# Substitutions in a nanobody against an archaeal AsnC/Lrp protein

The target is an archaeal transcription regulator AsnC/Lrp ligand binding domain-containing protein.

Target sequence: MEISYVLIVSEMGSEQHVIERLQMIDEIKDVNRVWGAYDVVIKVVGPTSDAVRKIIQEKIRTIDGIKTTISLMISR

Starting nanobody, numbered sequentially: ELQLVESGGGLVQAGGSLTVSCAASGDILFILLSGWSRQAPGKERELVAEITQLGITNYADTVKGRFTISRDNAKNTLYLQMNSLKPEDTAMYYCAALIVNSGYWAEAHWGQGTQVTVSG

The two are predicted to dock like this:
């Protein structure tokens, strides 16, 4: 079980759209609005680090309206 | 149970310096993002400075070069060093942190705020 927390910046005006799309993804266990330069933090869970990276690349970064993502891995 | 406690606010003359701090206590596994926002009367709350778990910082344009955010991970304490203060910096300064608890649940927490007043 691997966990990554991802900070997301959305394009102006796309924040709600991005959140709605994130909520449709099963591997995302937590969606929280945040402040400042970032809009949302999400918790991504998968069986391996490679699976988590693939989810981020294939399901998250492909959402229209996402400008930037920063992955904050919970590593040892 | 989780608490953010700000301190260090006060009255200072224009051109002066002030350090505000924010101590976090409680069930803290990681702090993913922390920072300072401010709100002056009649204005919306605005970001001042923030720092991520990786040490990436962001500053509002109005404070760049004058303010420095830093943290002490051993004490779970966040600092904002404010130099060359201007009357326009007068505001309530709020600490905020995105904290992962021992259950791996991430939640945003806000402090009560500390007033900074710049006269002159």
């Amino acid at each position: 079980m691997e966990i990554s927390y991802v900070l997301i910046v959305s394009e102006m005006g796309s924040e709600q759209h991005v959140i709605e799309r994130l909520q449709m993804i099963d591997e995302i266990k937590d969606v929280n609005r945040v402040w400042g330069a970032y809009d949302v933090v999400i918790k991504v869970v998968g069986p391996t680090s490679d699976a988590v990276r693939k989810i981020i690349q294939e399901k998250i970064r492909t959402i229209d309206g996402i400008k930037t993502t920063i992955s904050l891995m919970i590593s040892r | 149970e989780l608490q953010l406690v700000e301190s260090g606010g006060g009255l200072v003359q224009a051109g002066g310096s002030l350090t505000v701090s924010c101590a976090a206590s409680g069930d803290i596994l990681f702090i993913l993002l922390s920072g300072w926002s401010r709100q002056a009367p009649g204005k919306e709350r605005e970001l001042v400075a923030e720092i991520t778990q990786l040490g990436i910082t962001n500053y509002a344009d109005t404070v760049k070069g004058r303010f420095t955010i830093s943290r002490d991970n051993a004490k779970n304490t966040l600092y904002l060093q404010m130099n060359s203060l201007k009357p326009e910096d007068t505001a309530m300064y709020y600490c905020a942190a995105l904290i992962v608890n021992s259950g791996y649940w991430a939640e945003a927490h806000w402090g009560q705020g500390t007033q900074v007043t710049v006269s002159g």

Every structure and effect here comes from computing and comparing models of the complex, not from measurement.

## 1. What does arginine do at position 34?

S34R, in CDR1, makes a far poorer predicted binder than the starting design. Ser34 only grazes the target's Trp35, and with arginine the nanobody cannot be placed reliably. There may be no room for a long, charged side chain, and serine stays.

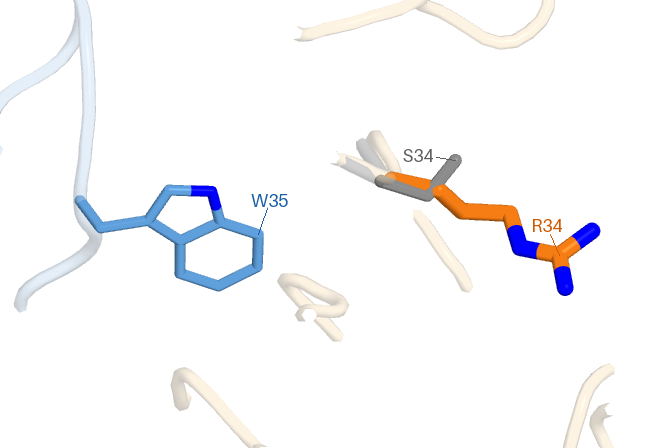
S34R beside the target's Trp35, with the old side chain gray, the new one orange and target residues blue. Dashes in these pictures mark polar contacts in a single prediction; the text goes by what most predictions agree on, which may be fewer bonds.

## 2. How does tyrosine compare with leucine at position 33?

Predicted binding is much weaker with L33Y, so this CDR1 substitution is dropped. Leu33 rests against the target's Trp35 and Tyr38, whereas the variant has no dependable binding orientation. The space by those rings probably suits a smaller, aliphatic residue.

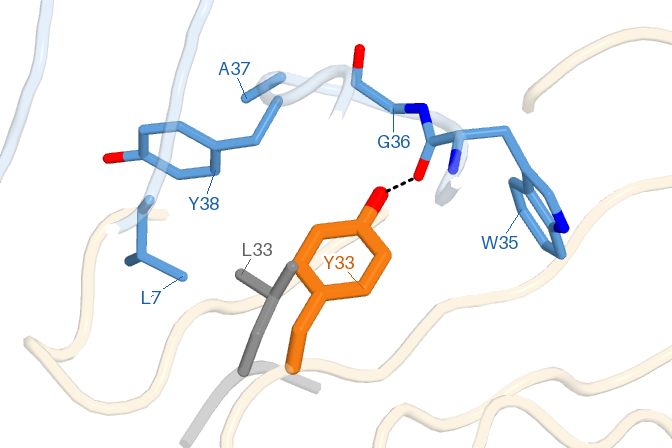
L33Y with the target's Trp35, Ala37 and Tyr38.

## 3. What if Glu50 becomes aromatic?

E50Y, in CDR2, is predicted to destabilize the complex severely. Glu50 lies along the target's Gly36, Ala37 and Tyr38 and hydrogen-bonds to the Ala37 backbone. The variant yields no trustworthy arrangement, perhaps because a bulky ring cannot reproduce that polar fit. The starting design remains the current lead.

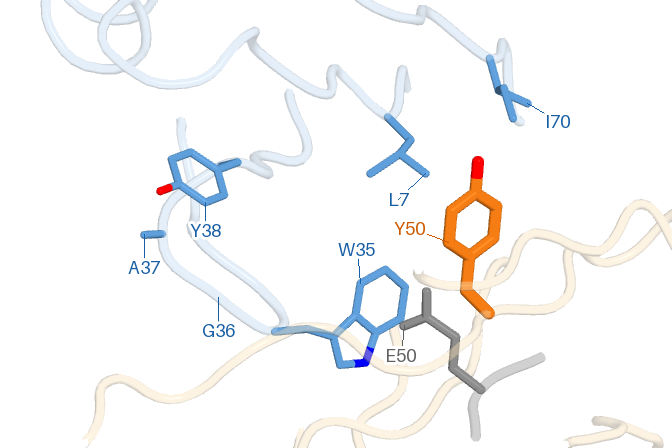
E50Y with the target loop from Trp35 to Tyr38.

## 4. How does arginine fare at position 58?

The N58R variant is predicted to bind better and becomes the current lead. Both asparagine and arginine at this CDR2 position touch the target's Ala37, so the contacts alone do not explain the gain.

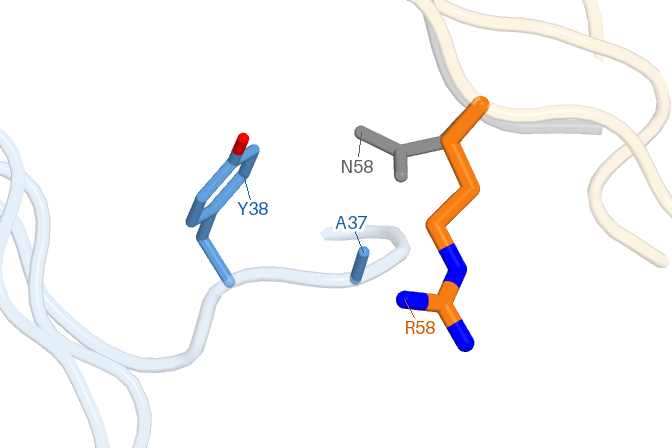
N58R near the target's Ala37 and Tyr38.

## 5. What does threonine change at position 108?

A108T, in CDR3, is predicted to strengthen binding and joins N58R in the current lead. Alanine already meets the target's Trp35, and threonine keeps that partner. Its slightly larger, branched side chain may fit more snugly against the indole ring.

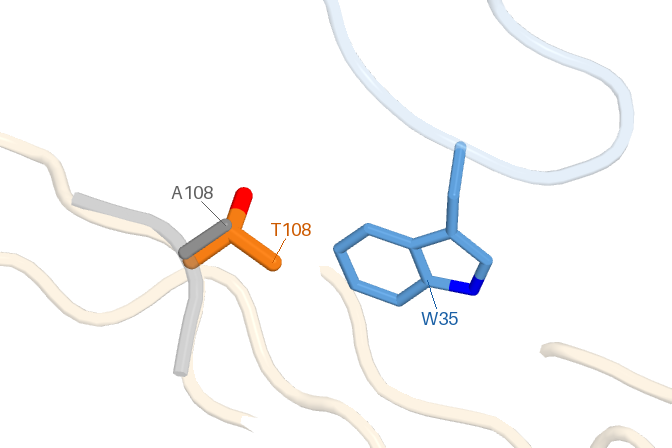
A108T beside the target's Trp35.

## 6. How does Tyr33 behave in this background?

L33Y is predicted to bind far worse than the current lead, so leucine stays. This time the model shows Tyr33 keeping leucine's contacts with the target's Trp35 and Tyr38 and hydrogen-bonding to the backbone of Trp35 and Ala37. However, the binder's Glu50 trades its packing against Tyr38 for Ala37. Disturbing that neighbor may cost more than the new bonds repay.

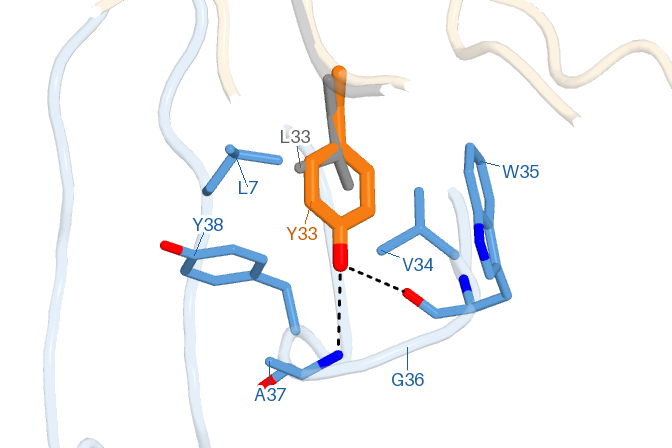
L33Y with the target's Leu7 and Val34 through Tyr38.

## 7. What happens with tryptophan at position 108?

T108W is predicted to weaken binding sharply and is set aside. Trp108 reaches the target's Val34 as well as Trp35, while the binder's Leu47 gains contact with Trp35 and its Tyr104 with the target's Ile74. But the binder's Leu33 and Leu98 both lose Trp35, suggesting that the large ring disrupts the packing around it.

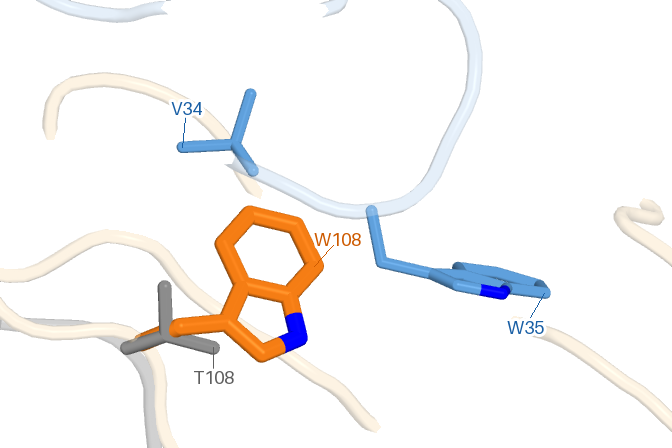
T108W with the target's Val34 and Trp35.

## 8. Does the hydroxyl of Tyr104 matter?

Predicted binding is about the same with Y104F, in CDR3. Phenylalanine retains the contact with the target's Ile3 and the backbone hydrogen bonds to Tyr5 and Lys43, and also touches Ile74. The hydroxyl appears dispensable, though the current lead keeps tyrosine.

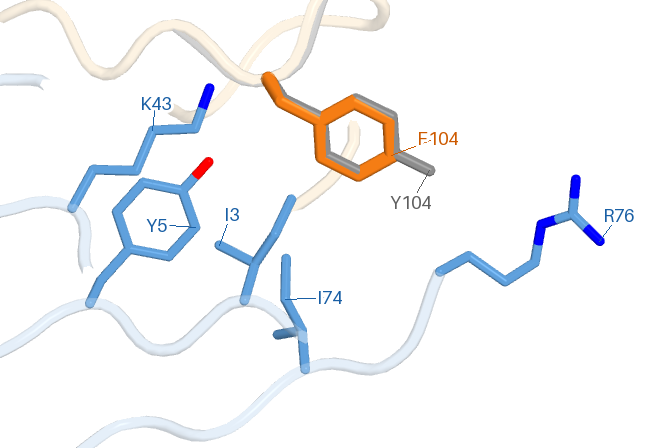
Y104F among the target's Ile3, Tyr5, Lys43 and Ile74.

## 9. Does the ring of Tyr104 matter?

Y104N also leaves predicted binding essentially unchanged and is not adopted. Asparagine still touches the target's Ile3 and preserves the bonds to Tyr5 and Lys43. This position probably contributes through its main chain, which tyrosine, phenylalanine and asparagine all share.

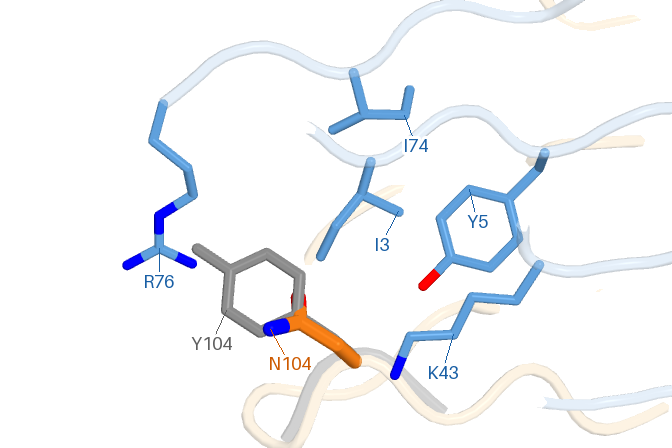
Y104N among the target's Ile3, Tyr5, Lys43 and Ile74.

## 10. What about lysine at position 34?

S34K gives a much poorer predicted binder and is discarded. In place of serine's light touch on the target's Trp35, there is no reliable model of the complex. As with arginine, length, positive charge or both could be responsible.

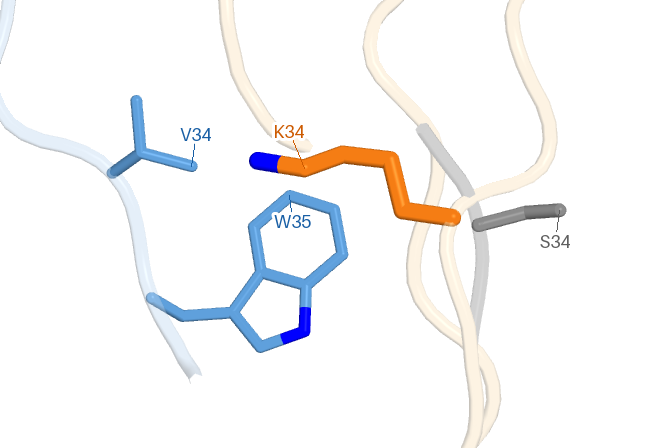
S34K laid onto the earlier design's pose, beside the target's Trp35.

## 11. What if Phe30 is made smaller?

With F30V, in CDR1, the nanobody is predicted to bind about as well as before. Phenylalanine leans on the target's Ile74, which valine scarcely reaches, so that contact seems to add little. The current lead retains Phe30.

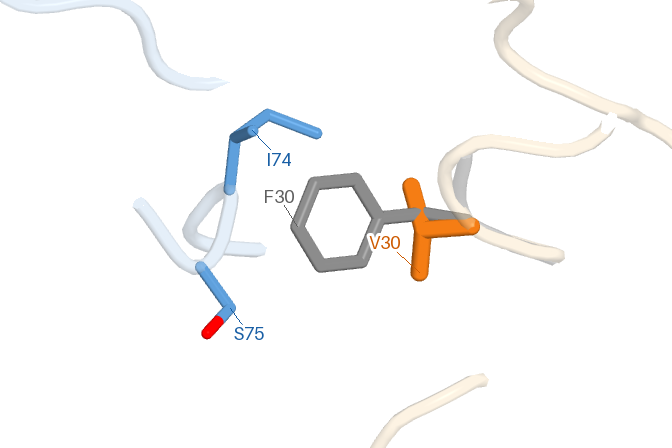
F30V near the target's Ile74 and Ser75.

## 12. What does a negative charge do at position 108?

T108D is predicted to destabilize the complex greatly, and threonine stays. Aspartate exchanges packing against the target's Trp35 for a hydrogen bond to its backbone and contact with Val34. The binder's Ser37 and Leu47 now meet Trp35, but Leu33 and Leu98 lose it. T108W caused the same loss, which suggests that these leucine contacts matter.

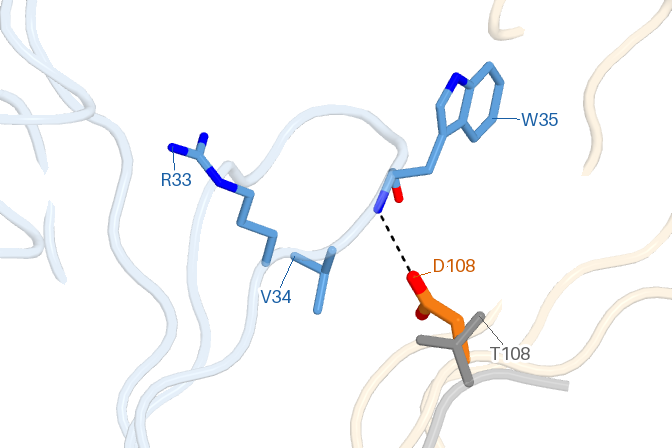
T108D with the target's Arg33, Val34 and Trp35.

## 13. How does isoleucine compare with leucine at position 98?

Predicted binding is far weaker with L98I, in CDR3, so Leu98 is kept. Isoleucine still touches the target's Trp35 and Val41 and adds Val34, while the binder's Ala106 gains a backbone hydrogen bond to the target's Asn32. These contacts do not account for the drop, although branching nearer the backbone might strain the fit.

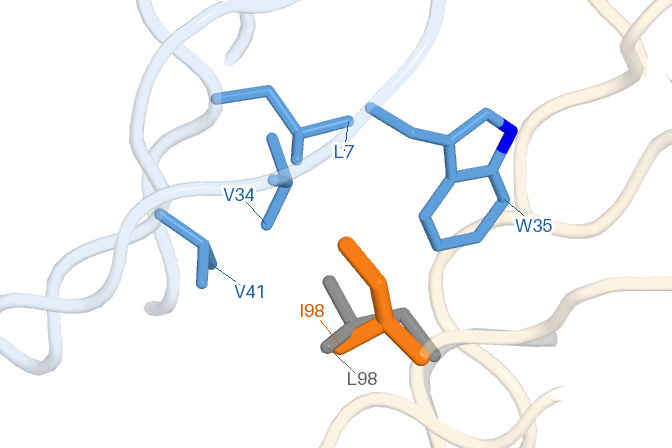
L98I among the target's Leu7, Val34, Trp35 and Val41.

## 14. What does valine change at position 106?

A106V, in CDR3, is predicted to stabilize the complex and enters the current lead. Like alanine, valine sits against the target's Tyr5, but it also makes a backbone hydrogen bond to the target's Asp30. The added bulk may settle the loop where that bond can form.

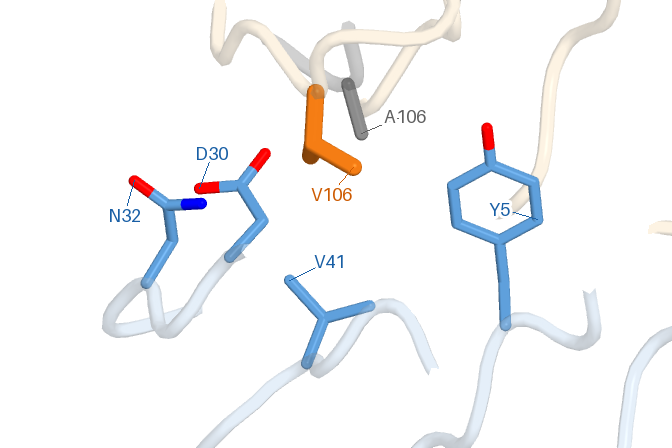
A106V with the target's Tyr5, Asp30, Asn32 and Val41.

## 15. What if Ser34 becomes glycine?

The S34G variant is predicted to bind worse, so serine remains. Both residues merely brush the target's Trp35. Elsewhere, the binder's Phe30 picks up the target's Tyr5, and the binder's Gln53 loses the target's Leu72. Glycine may loosen CDR1, with serine small enough to fit yet less flexible.

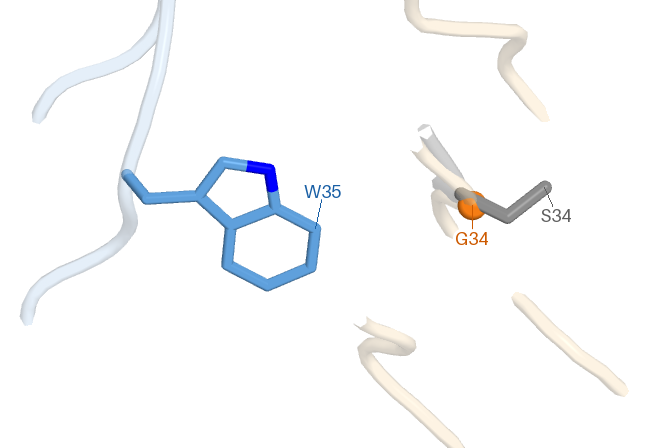
S34G beside the target's Trp35.

## 16. How does arginine fare at position 32?

L32R, in CDR1, is predicted to weaken binding drastically and is not kept. Leu32 nestles against the target's Tyr5 and Leu72, whereas the variant cannot be positioned with any certainty. A charged group is probably a poor match for this largely hydrophobic patch.

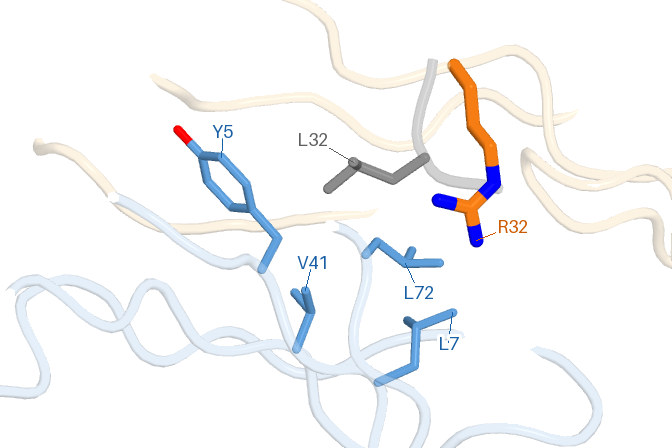
L32R laid onto the earlier design's pose, with the target's Tyr5, Leu7, Val41 and Leu72.

## What does this target want from a binder?

The best design of the series carries N58R, A106V and A108T. It is a far better predicted binder than the start, and its interface is modelled with confidence.

Final sequence: ELQLVESGGGLVQAGGSLTVSCAASGDILFILLSGWSRQAPGKERELVAEITQLGITRYADTVKGRFTISRDNAKNTLYLQMNSLKPEDTAMYYCAALIVNSGYWVETHWGQGTQVTVSG

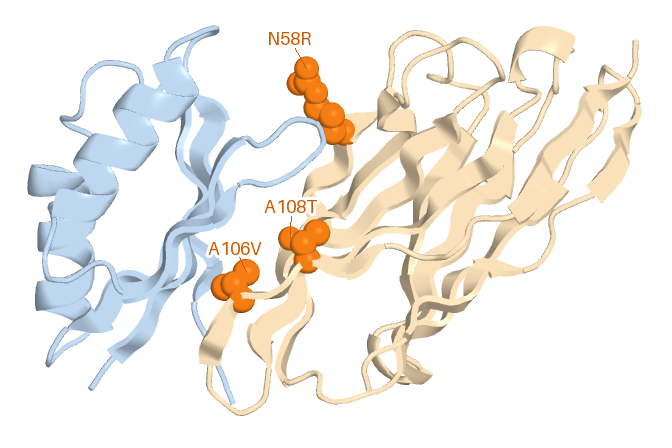
The final complex, with the target pale blue, the binder pale orange and side chains that differ from the start as orange spheres.

The predictions favor a close fit around the target loop from Val34 to Tyr38. The binder's Leu33, Ala96, Leu98, Thr108 and Trp110 gather around the target's Trp35. Among the residues compared, leucine is preferred at 33 and 98, compact and uncharged threonine at 108, and serine at 34. Farther along that loop, the models favor glutamate at binder position 50, bonded to the target's Ala37 backbone, and arginine at 58.

On the target's strands, the predictions favor aliphatic side chains against Tyr5, supplied by the binder's Leu32 and Val106, along with backbone hydrogen bonds from positions 104 and 106. Side-chain identity seems to matter less at binder positions 30 and 104.

The predictions argue against large aromatic rings at binder positions 33, 50 and 108, long positive side chains at 32 and 34, aspartate at 108, glycine at 34 and isoleucine at 98. They also disfavor new contacts that come at the expense of the existing packing on the target's Trp35 and Tyr38.